Interface edits in an antibody Fv against an S-Ena endospore appendage

A loop glutamate, contacted by both antibody chains, marks the binding site on the S-Ena type endospore appendage of Paenibacillus. Other glutamates and a hydrophobic patch on the target's strands lie nearby.

The target sequence is: MSLSGEIFFDPKTGLENLTIWSSINNKELHTSITIYNDQKNTTSLLVHIFYNDGSYIFPVYPGNSRACSCQNITQIIVAPESEITNNCSGKFIMEIF

The starting Fv is: VH: QVQLQESGPGLVAPSQSLSITCTVSGFSLTTSDVNWVRQPPGKGLEWLGMINSEGSTSYNSALKSRLSISKDNSKSQVFLKMNSLHTDDTARYYCAREYLNLLRYWGQGTTVTVSS VL: DIVLTQSPASLSASVGETVTITCRASGNINNELAWYQQKQGKSPQLLVYYAEIVKDGVPSRFSGSGSGTQYSLKINSLQPDDFGSYYCQHNKNYPWTFGGGTKLEIK

This is the structural model for those sequences.
């Protein structure tokens, strides 16, 4: 199953992070997440991947995409690394097996 | 632009109280946490404590009985108070804004000398 | 409280050399460790966070590594601008603590 969407931060709203996926029941699923950070942005996007007993974080620099293959994740959160003064945008693609 | 500026008394006598004001701009104290850090002359950094957006505080364990952190959201000010000063409390005092649990933005600091 | 033991306390090196500064935590901090640079007379500045993520705008010659209780900051090909003090700091839980610092002098 493939899911995709927009990532959007408007400095006027004060939103500091965005939950793009969460699991209520800790499903035993294989997932692949790809995050794209728009070339026009002036900051990295930080991708926080949470598990039952840990987490993993990685940056996606402007104009780049990065992917993570994960099992049994509970949440994926995205945030700009730095305080933004202009809109910050990106995209995600999530595949569940 | 995120800015923080500390303002303090400069010179204080031992056994008196220290009060320092951190004036902030470019962010709201209702959505951000502020920390206090000090540095004695020629020495390292020491975390003093923090106040979160809801007004809850945490303090350095060794200094907790002498410290109080408060804020005024409408004035964009955070306050550090330290009682029962010793000469060892001579230091440069900084306020810093947390961003994603990191001390990302720092004031320039203000020097406080505790001497009779 | 988590205590950070930083070494060495001071270090002299020449321009172009590679140096490594270490930070040991008294308990597992799960990579919640940051590195700060403080140049003489200035406020500290964040360099590296989550043990290994280099902050935007920091030169690529800086790198962080480690896990559990053992962490390192590496500076490749030292430049004159790298002179100053370096501090590790954990943000695992309050109270936060800093390491004792490393003074880097460039010959």

Structures and binding changes are computed rather than measured, reflecting how a model judges each variant's interface. Binder residues carry H: for the heavy chain or L: for the light chain, target residues carry no prefix, and numbering is sequential along each chain. Each variant is compared with the reference, the best design up to that point, and its edits are dropped unless it becomes the new reference.

The first variant combines H:Tyr99 to His and H:Leu100 to His in CDR-H3 with L:Tyr50 to Val in CDR-L2. H:Tyr99 hydrogen bonds to the Pro80 backbone and lies against Glu81 and Ser82, H:Leu100 touches Leu46 and Ala79, and L:Tyr50 touches Ile57. Predicted binding after these edits is, tentatively, much reduced. The model cannot place the binder reliably. Lost hydrophobic contact is a plausible cause, but no single edit can be blamed.

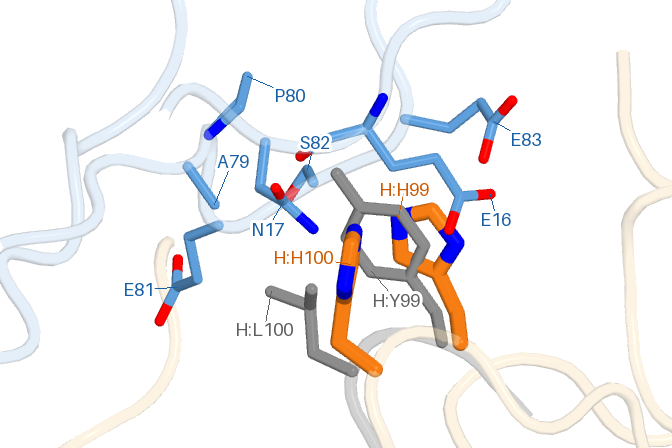
H:Tyr99 to His and H:Leu100 to His, laid onto the reference pose near Ala79, Pro80 and Glu81, with old side chains gray, new ones orange and target residues blue. Only one of the repeated predictions is pictured each time, with dashes for its possible hydrogen bonds; the text counts only contacts that most of the models share.

Another variant joins H:Tyr99 to Thr, at the Pro80 contact, with L:Ile53 to Met and L:Asp56 to Asn in CDR-L2. L:Ile53 rests on Ile57 and Pro59. L:Asp56 hydrogen bonds to Ser44 and, through its own backbone, to the similarly charged Glu81. If the binder takes on these edits, its modelled engagement will likely be severely impaired. No dependable pose emerges, and the three effects cannot be separated.

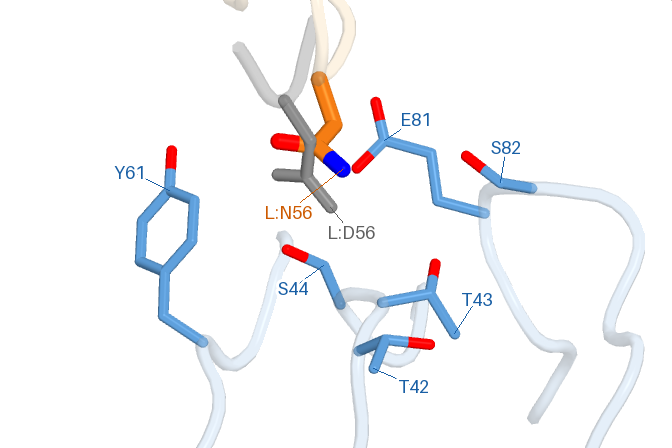
L:Asp56 to Asn beside Thr43, Ser44 and Glu81.

H:Leu100 to Ser alone replaces the side chain that meets Leu46 and Ala79. The prediction is a probable impairment. The binder's placement becomes uncertain, perhaps because a small polar serine cannot cover these nonpolar residues as leucine does.

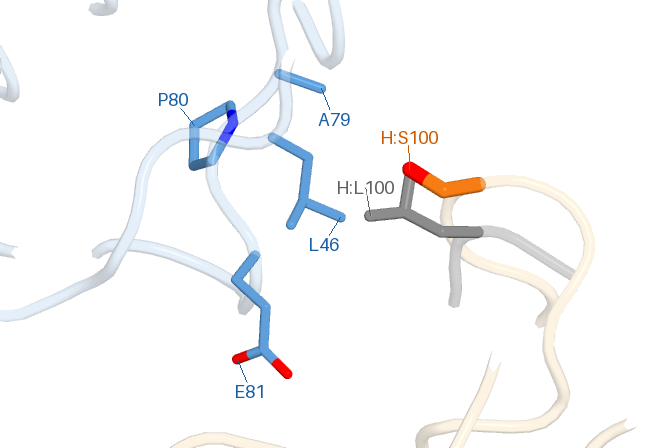
H:Leu100 to Ser beside Leu46 and Ala79.

L:Tyr49 to Phe removes the hydroxyl from a framework residue that touches Leu46 and Glu81 and hydrogen bonds to the latter. Predicted binding after this edit is tentatively improved, and the variant becomes the reference. The ring still meets both residues, while H:Arg104 gains a hydrogen bond to the Glu81 backbone and L:Asp56 gains one to Thr43. The hydroxyl appears dispensable, and its removal may let neighboring polar groups settle more favorably.

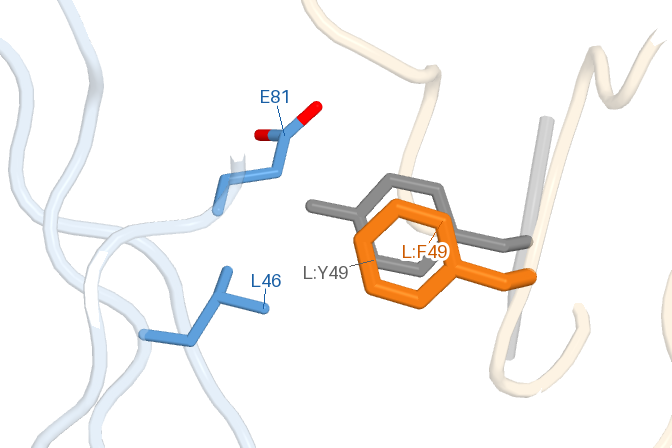
L:Tyr49 to Phe beside Leu46 and Glu81.

L:Ile53 to Thr alters the residue resting on Ile57 and Pro59. With this edit, modelled engagement will likely be severely impaired. The model settles on no clear arrangement. Threonine keeps the branched shape but is smaller and polar, which suggests that this patch needs a nonpolar partner.

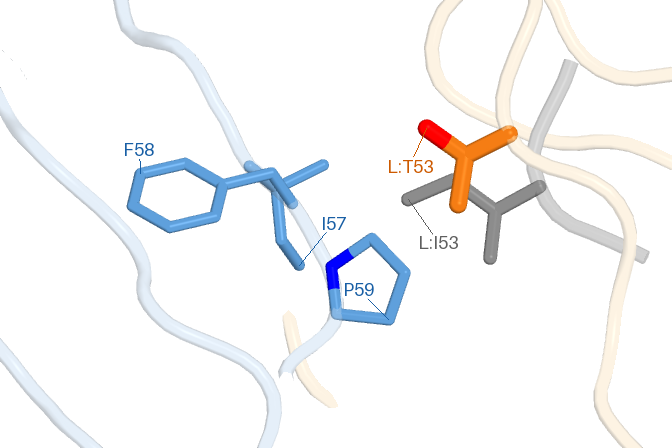
L:Ile53 to Thr beside Ile57, Phe58 and Pro59.

H:Leu100 to Tyr, H:Tyr105 to Phe and L:Asp56 to Ser come together. In the reference, H:Leu100 touches Ala79, H:Tyr105 in CDR-H3 grazes Glu83, and L:Asp56 hydrogen bonds to Thr43, Ser44 and Glu81. The computed effect is a probable impairment. H:Tyr100 still meets Ala79, but H:Phe105 has no lasting contact, and H:Tyr99 loses a contact it had with Glu16. L:Ser56 bonds to the Ser44 backbone and Glu81 but not Thr43. These losses may outweigh any relief of charge repulsion near Glu81.

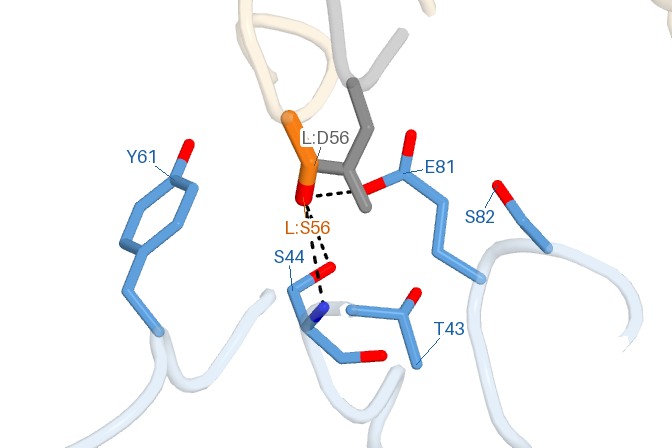
L:Asp56 to Ser beside Thr43, Ser44 and Glu81.

H:Tyr99 to Leu replaces a residue that now lies against Glu16 and Glu81 and bonds to the Pro80 backbone. Predicted binding after the edit is, tentatively, much reduced. There is no reliable pose to inspect, but a purely nonpolar side chain probably suits this acidic spot poorly.

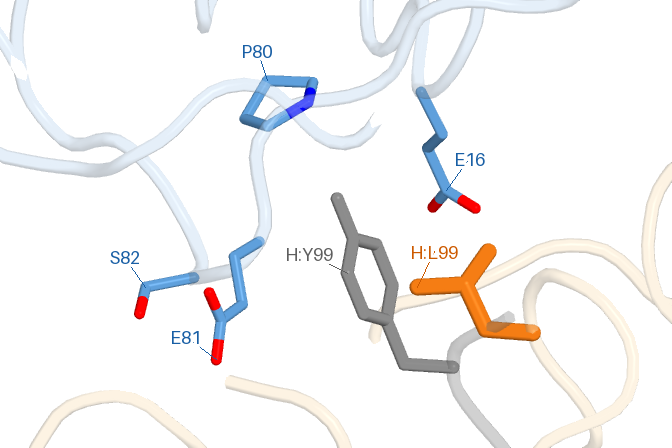
H:Tyr99 to Leu beside Glu16, Pro80 and Glu81.

L:Tyr50 to Pro exchanges the aromatic residue that covers Ile57. If the binder takes on this edit, its engagement is expected to be severely impaired. The complex is no longer well defined. Proline offers little reach toward Ile57 and may also distort the CDR-L2 backbone.

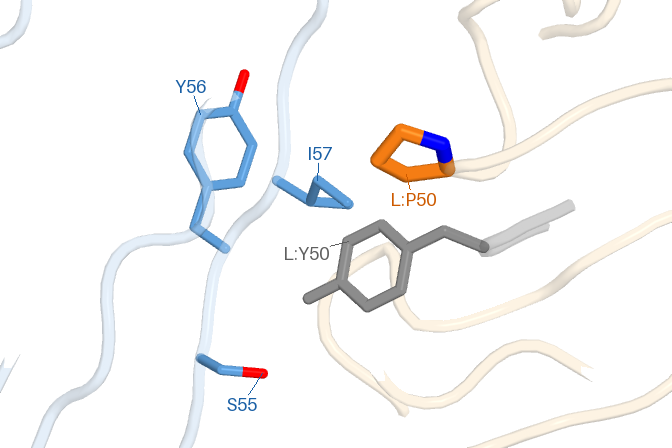
L:Tyr50 to Pro beside Ser55, Tyr56 and Ile57.

H:Tyr99 to Arg again changes the residue touching Glu16, Pro80 and Glu81. The prediction is a probable improvement, and this edit joins L:Phe49 in the reference. H:Arg99 hydrogen bonds to the backbones of Pro80 and Glu81 and forms a salt bridge with Glu83. H:Arg104 trades its bond to the Glu81 backbone for a salt bridge with that residue, and L:Asp56 gains a bond to Ser82. A long, positive hydrogen bond donor seems to match both the loop's carbonyls and its negative charge.

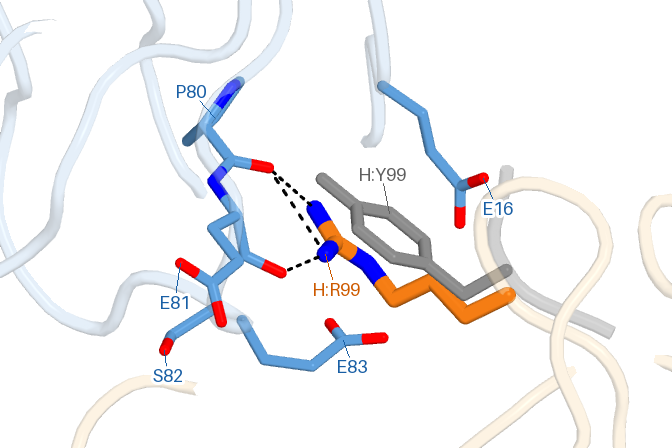
H:Tyr99 to Arg beside Pro80, Glu81 and Glu83.

H:Arg97 to Trp replaces a CDR-H3 residue that forms salt bridges with Glu16 and Glu83. Predicted binding after this edit is tentatively reduced. The tryptophan meets Leu15 and the binder shifts. New contacts appear, including L:Glu32 with Ser55 and L:Phe49 with Ile57, but H:Arg99 loses Glu83 and H:Leu100 loses Ala79. The original salt bridges probably help hold CDR-H3 in register.

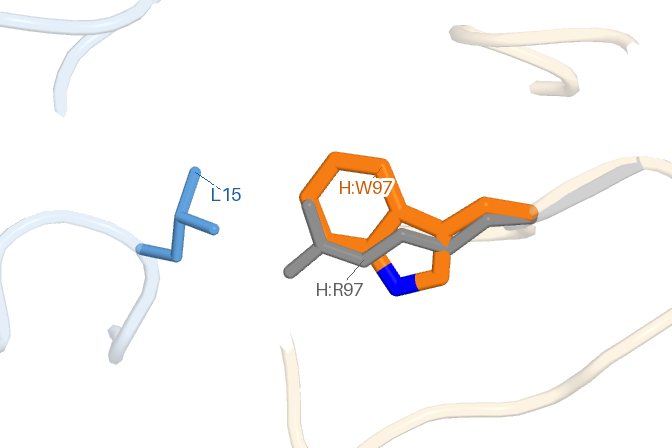
H:Arg97 to Trp beside Leu15, with the old binder laid onto the new pose.

H:Arg104 to Met changes the CDR-H3 residue salt-bridged to Glu81. With this edit, modelled engagement will likely be impaired. Methionine only brushes Glu81, and the packing of H:Arg99 against Glu83 and of H:Leu100 against Ala79 disappears, as does the bond from L:Asp56 to Ser82. Length without positive charge appears insufficient here.

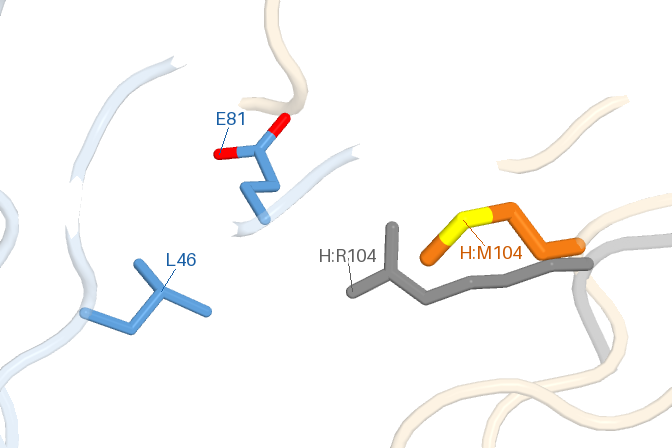
H:Arg104 to Met beside Leu46 and Glu81.

The next variant combines H:Ser58 to Tyr, H:Arg99 to Tyr and L:Ile53 to Val. H:Ser58, in CDR-H2, has no stable target contact, H:Arg99 engages Pro80, Glu81 and Glu83, and L:Ile53 touches Ile57 and Pro59. The computed effect is a probable impairment. H:Tyr58 finds no partner, and L:Val53 keeps only Pro59. H:Tyr99 lies along the acidic loop and bonds to Pro80, but the salt bridges from H:99 and H:104 are gone. That loss is a likely contributor, given the earlier single edit at H:99.

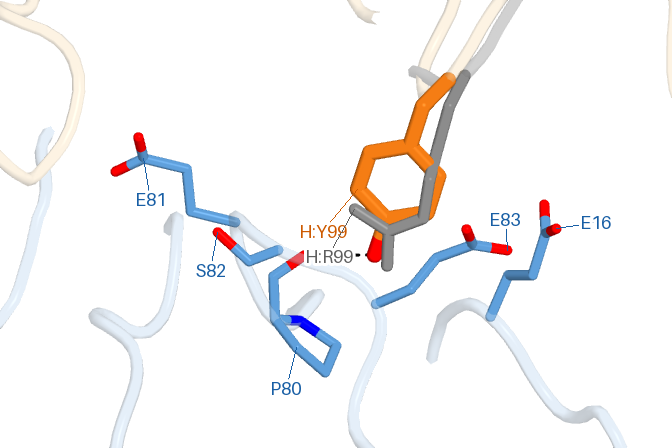
H:Arg99 to Tyr beside Glu16, Pro80, Glu81 and Glu83.

L:Tyr50 to Ile puts a branched aliphatic side chain in place of the ring on Ile57. Predicted binding after this edit is, tentatively, much reduced. L:Ile50 still touches the target's Ile57, but L:Ile53 no longer does, and L:Asp56 adds packing against Thr43. These modest changes do not explain so large a drop, although the poor results with proline and the valine-containing variant also fit a preference for a ring.

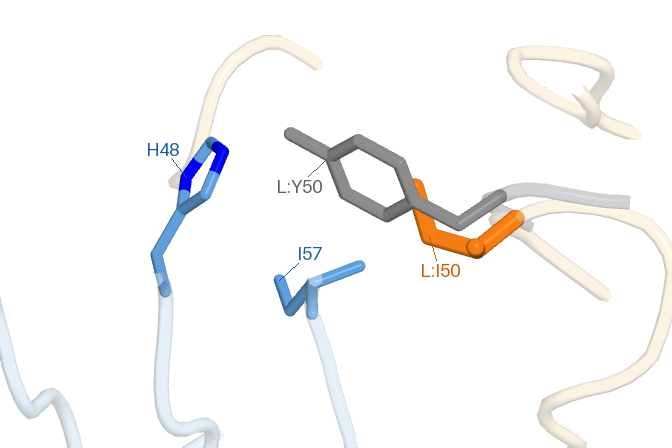
L:Tyr50 to Ile beside His48 and Ile57.

L:Tyr50 to Phe, L:Ile53 to Val and L:Asp56 to Gln all fall in CDR-L2. L:Tyr50 touches Ile57, L:Ile53 touches Ile57 and Pro59, and L:Asp56 bonds to Thr43, Ser44, Ser82 and, by its backbone, Glu81. If the binder takes on these edits, its modelled engagement will likely be enhanced, and all three enter the reference. L:Phe50 spreads across Ser55, Tyr56 and Ile57, while L:Val53 keeps both partners. L:Gln56 bonds to the Thr42 backbone and Ser44, lies against Thr43 and retains the backbone bond to Glu81. H:Arg99 adds a salt bridge with Glu16, and H:Tyr105 bonds to the Glu83 backbone. Broader ring contact and the loss of a negative charge near Glu81 may both help, but no variant isolates either.

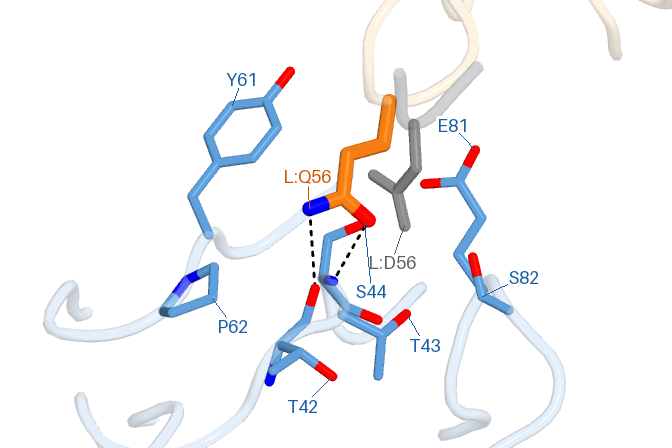
L:Asp56 to Gln beside Thr42, Thr43, Ser44 and Glu81.

H:Arg99 to Tyr, now made alone, replaces a residue that bridges Glu16 and Glu83 and bonds to the Pro80 and Glu81 backbones. The prediction is a probable impairment. Tyrosine makes broad contact and bonds to the Pro80 and Ser82 backbones, but it cannot form salt bridges, and H:Arg104 loses its own with Glu81. Charge pairing seems to matter more here than extensive packing.

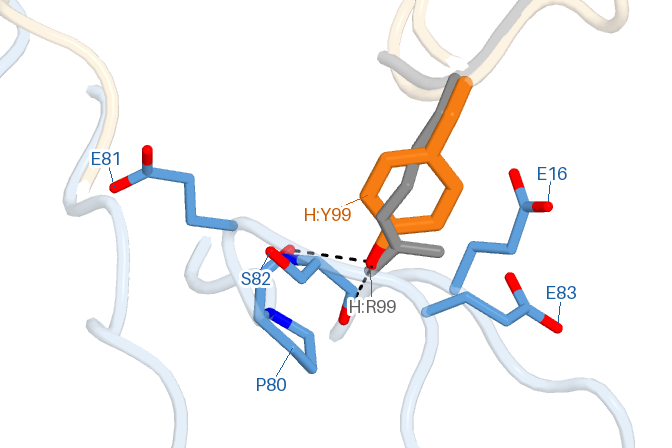
H:Arg99 to Tyr beside Glu16 and the stretch from Pro80 to Glu83.

H:Arg99 to Ile exchanges the same arginine, paired with Glu16 and Glu83, for a branched hydrocarbon. Predicted binding after this edit is, tentatively, much reduced. The model finds no convincing placement, as with leucine. Neither side chain offers charge or a hydrogen bond donor, which probably explains why both fare poorly among the glutamates.

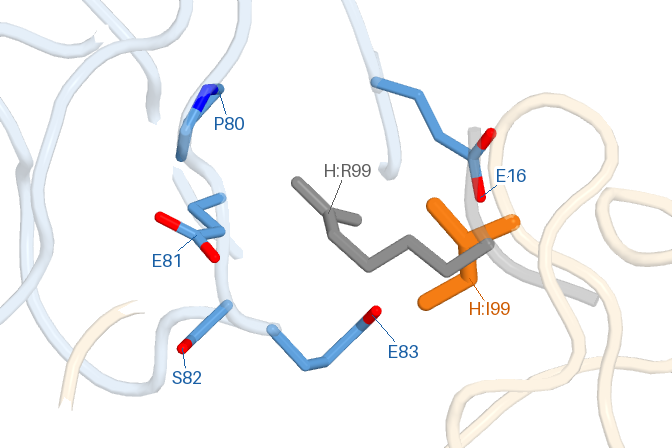
H:Arg99 to Ile, laid onto the reference pose near Glu16, Glu81 and Glu83.

The best design carries H:Tyr99 to Arg, L:Tyr49 to Phe, L:Tyr50 to Phe, L:Ile53 to Val and L:Asp56 to Gln. Its interface is modelled with confidence, and its predicted binding is far better than that of the starting Fv.

Its sequence is: VH: QVQLQESGPGLVAPSQSLSITCTVSGFSLTTSDVNWVRQPPGKGLEWLGMINSEGSTSYNSALKSRLSISKDNSKSQVFLKMNSLHTDDTARYYCARERLNLLRYWGQGTTVTVSS VL: DIVLTQSPASLSASVGETVTITCRASGNINNELAWYQQKQGKSPQLLVFFAEVVKQGVPSRFSGSGSGTQYSLKINSLQPDDFGSYYCQHNKNYPWTFGGGTKLEIK

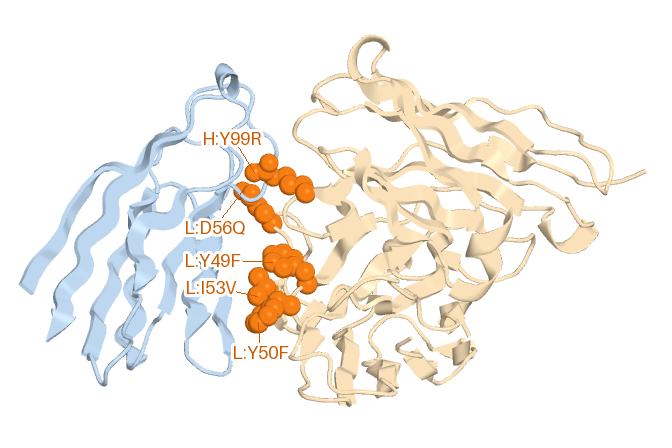
The whole final complex, with the target pale blue, the binder pale orange and side chains that differ from the start as orange spheres.

The predictions favor positive charge against the target's glutamates, with arginines at H:97 and H:99 pairing with Glu16 and Glu83, and another at H:104 pairing with Glu81. On the strands they favor nonpolar contact: leucine at H:100 against Ala79, phenylalanine at L:49 against Leu46, an aromatic ring at L:50 against Ile57, and isoleucine or valine at L:53 against Ile57 and Pro59. At L:56, neutral glutamine suits the loop from Thr42 to Ser44, though its support comes only from a combined variant, and combinations containing asparagine or serine there fare worse. The predictions argue against neutralizing any of the three arginines, especially with an aliphatic residue at H:99, against small polar residues at H:100 or L:53, and against giving up the aromatic ring at L:50.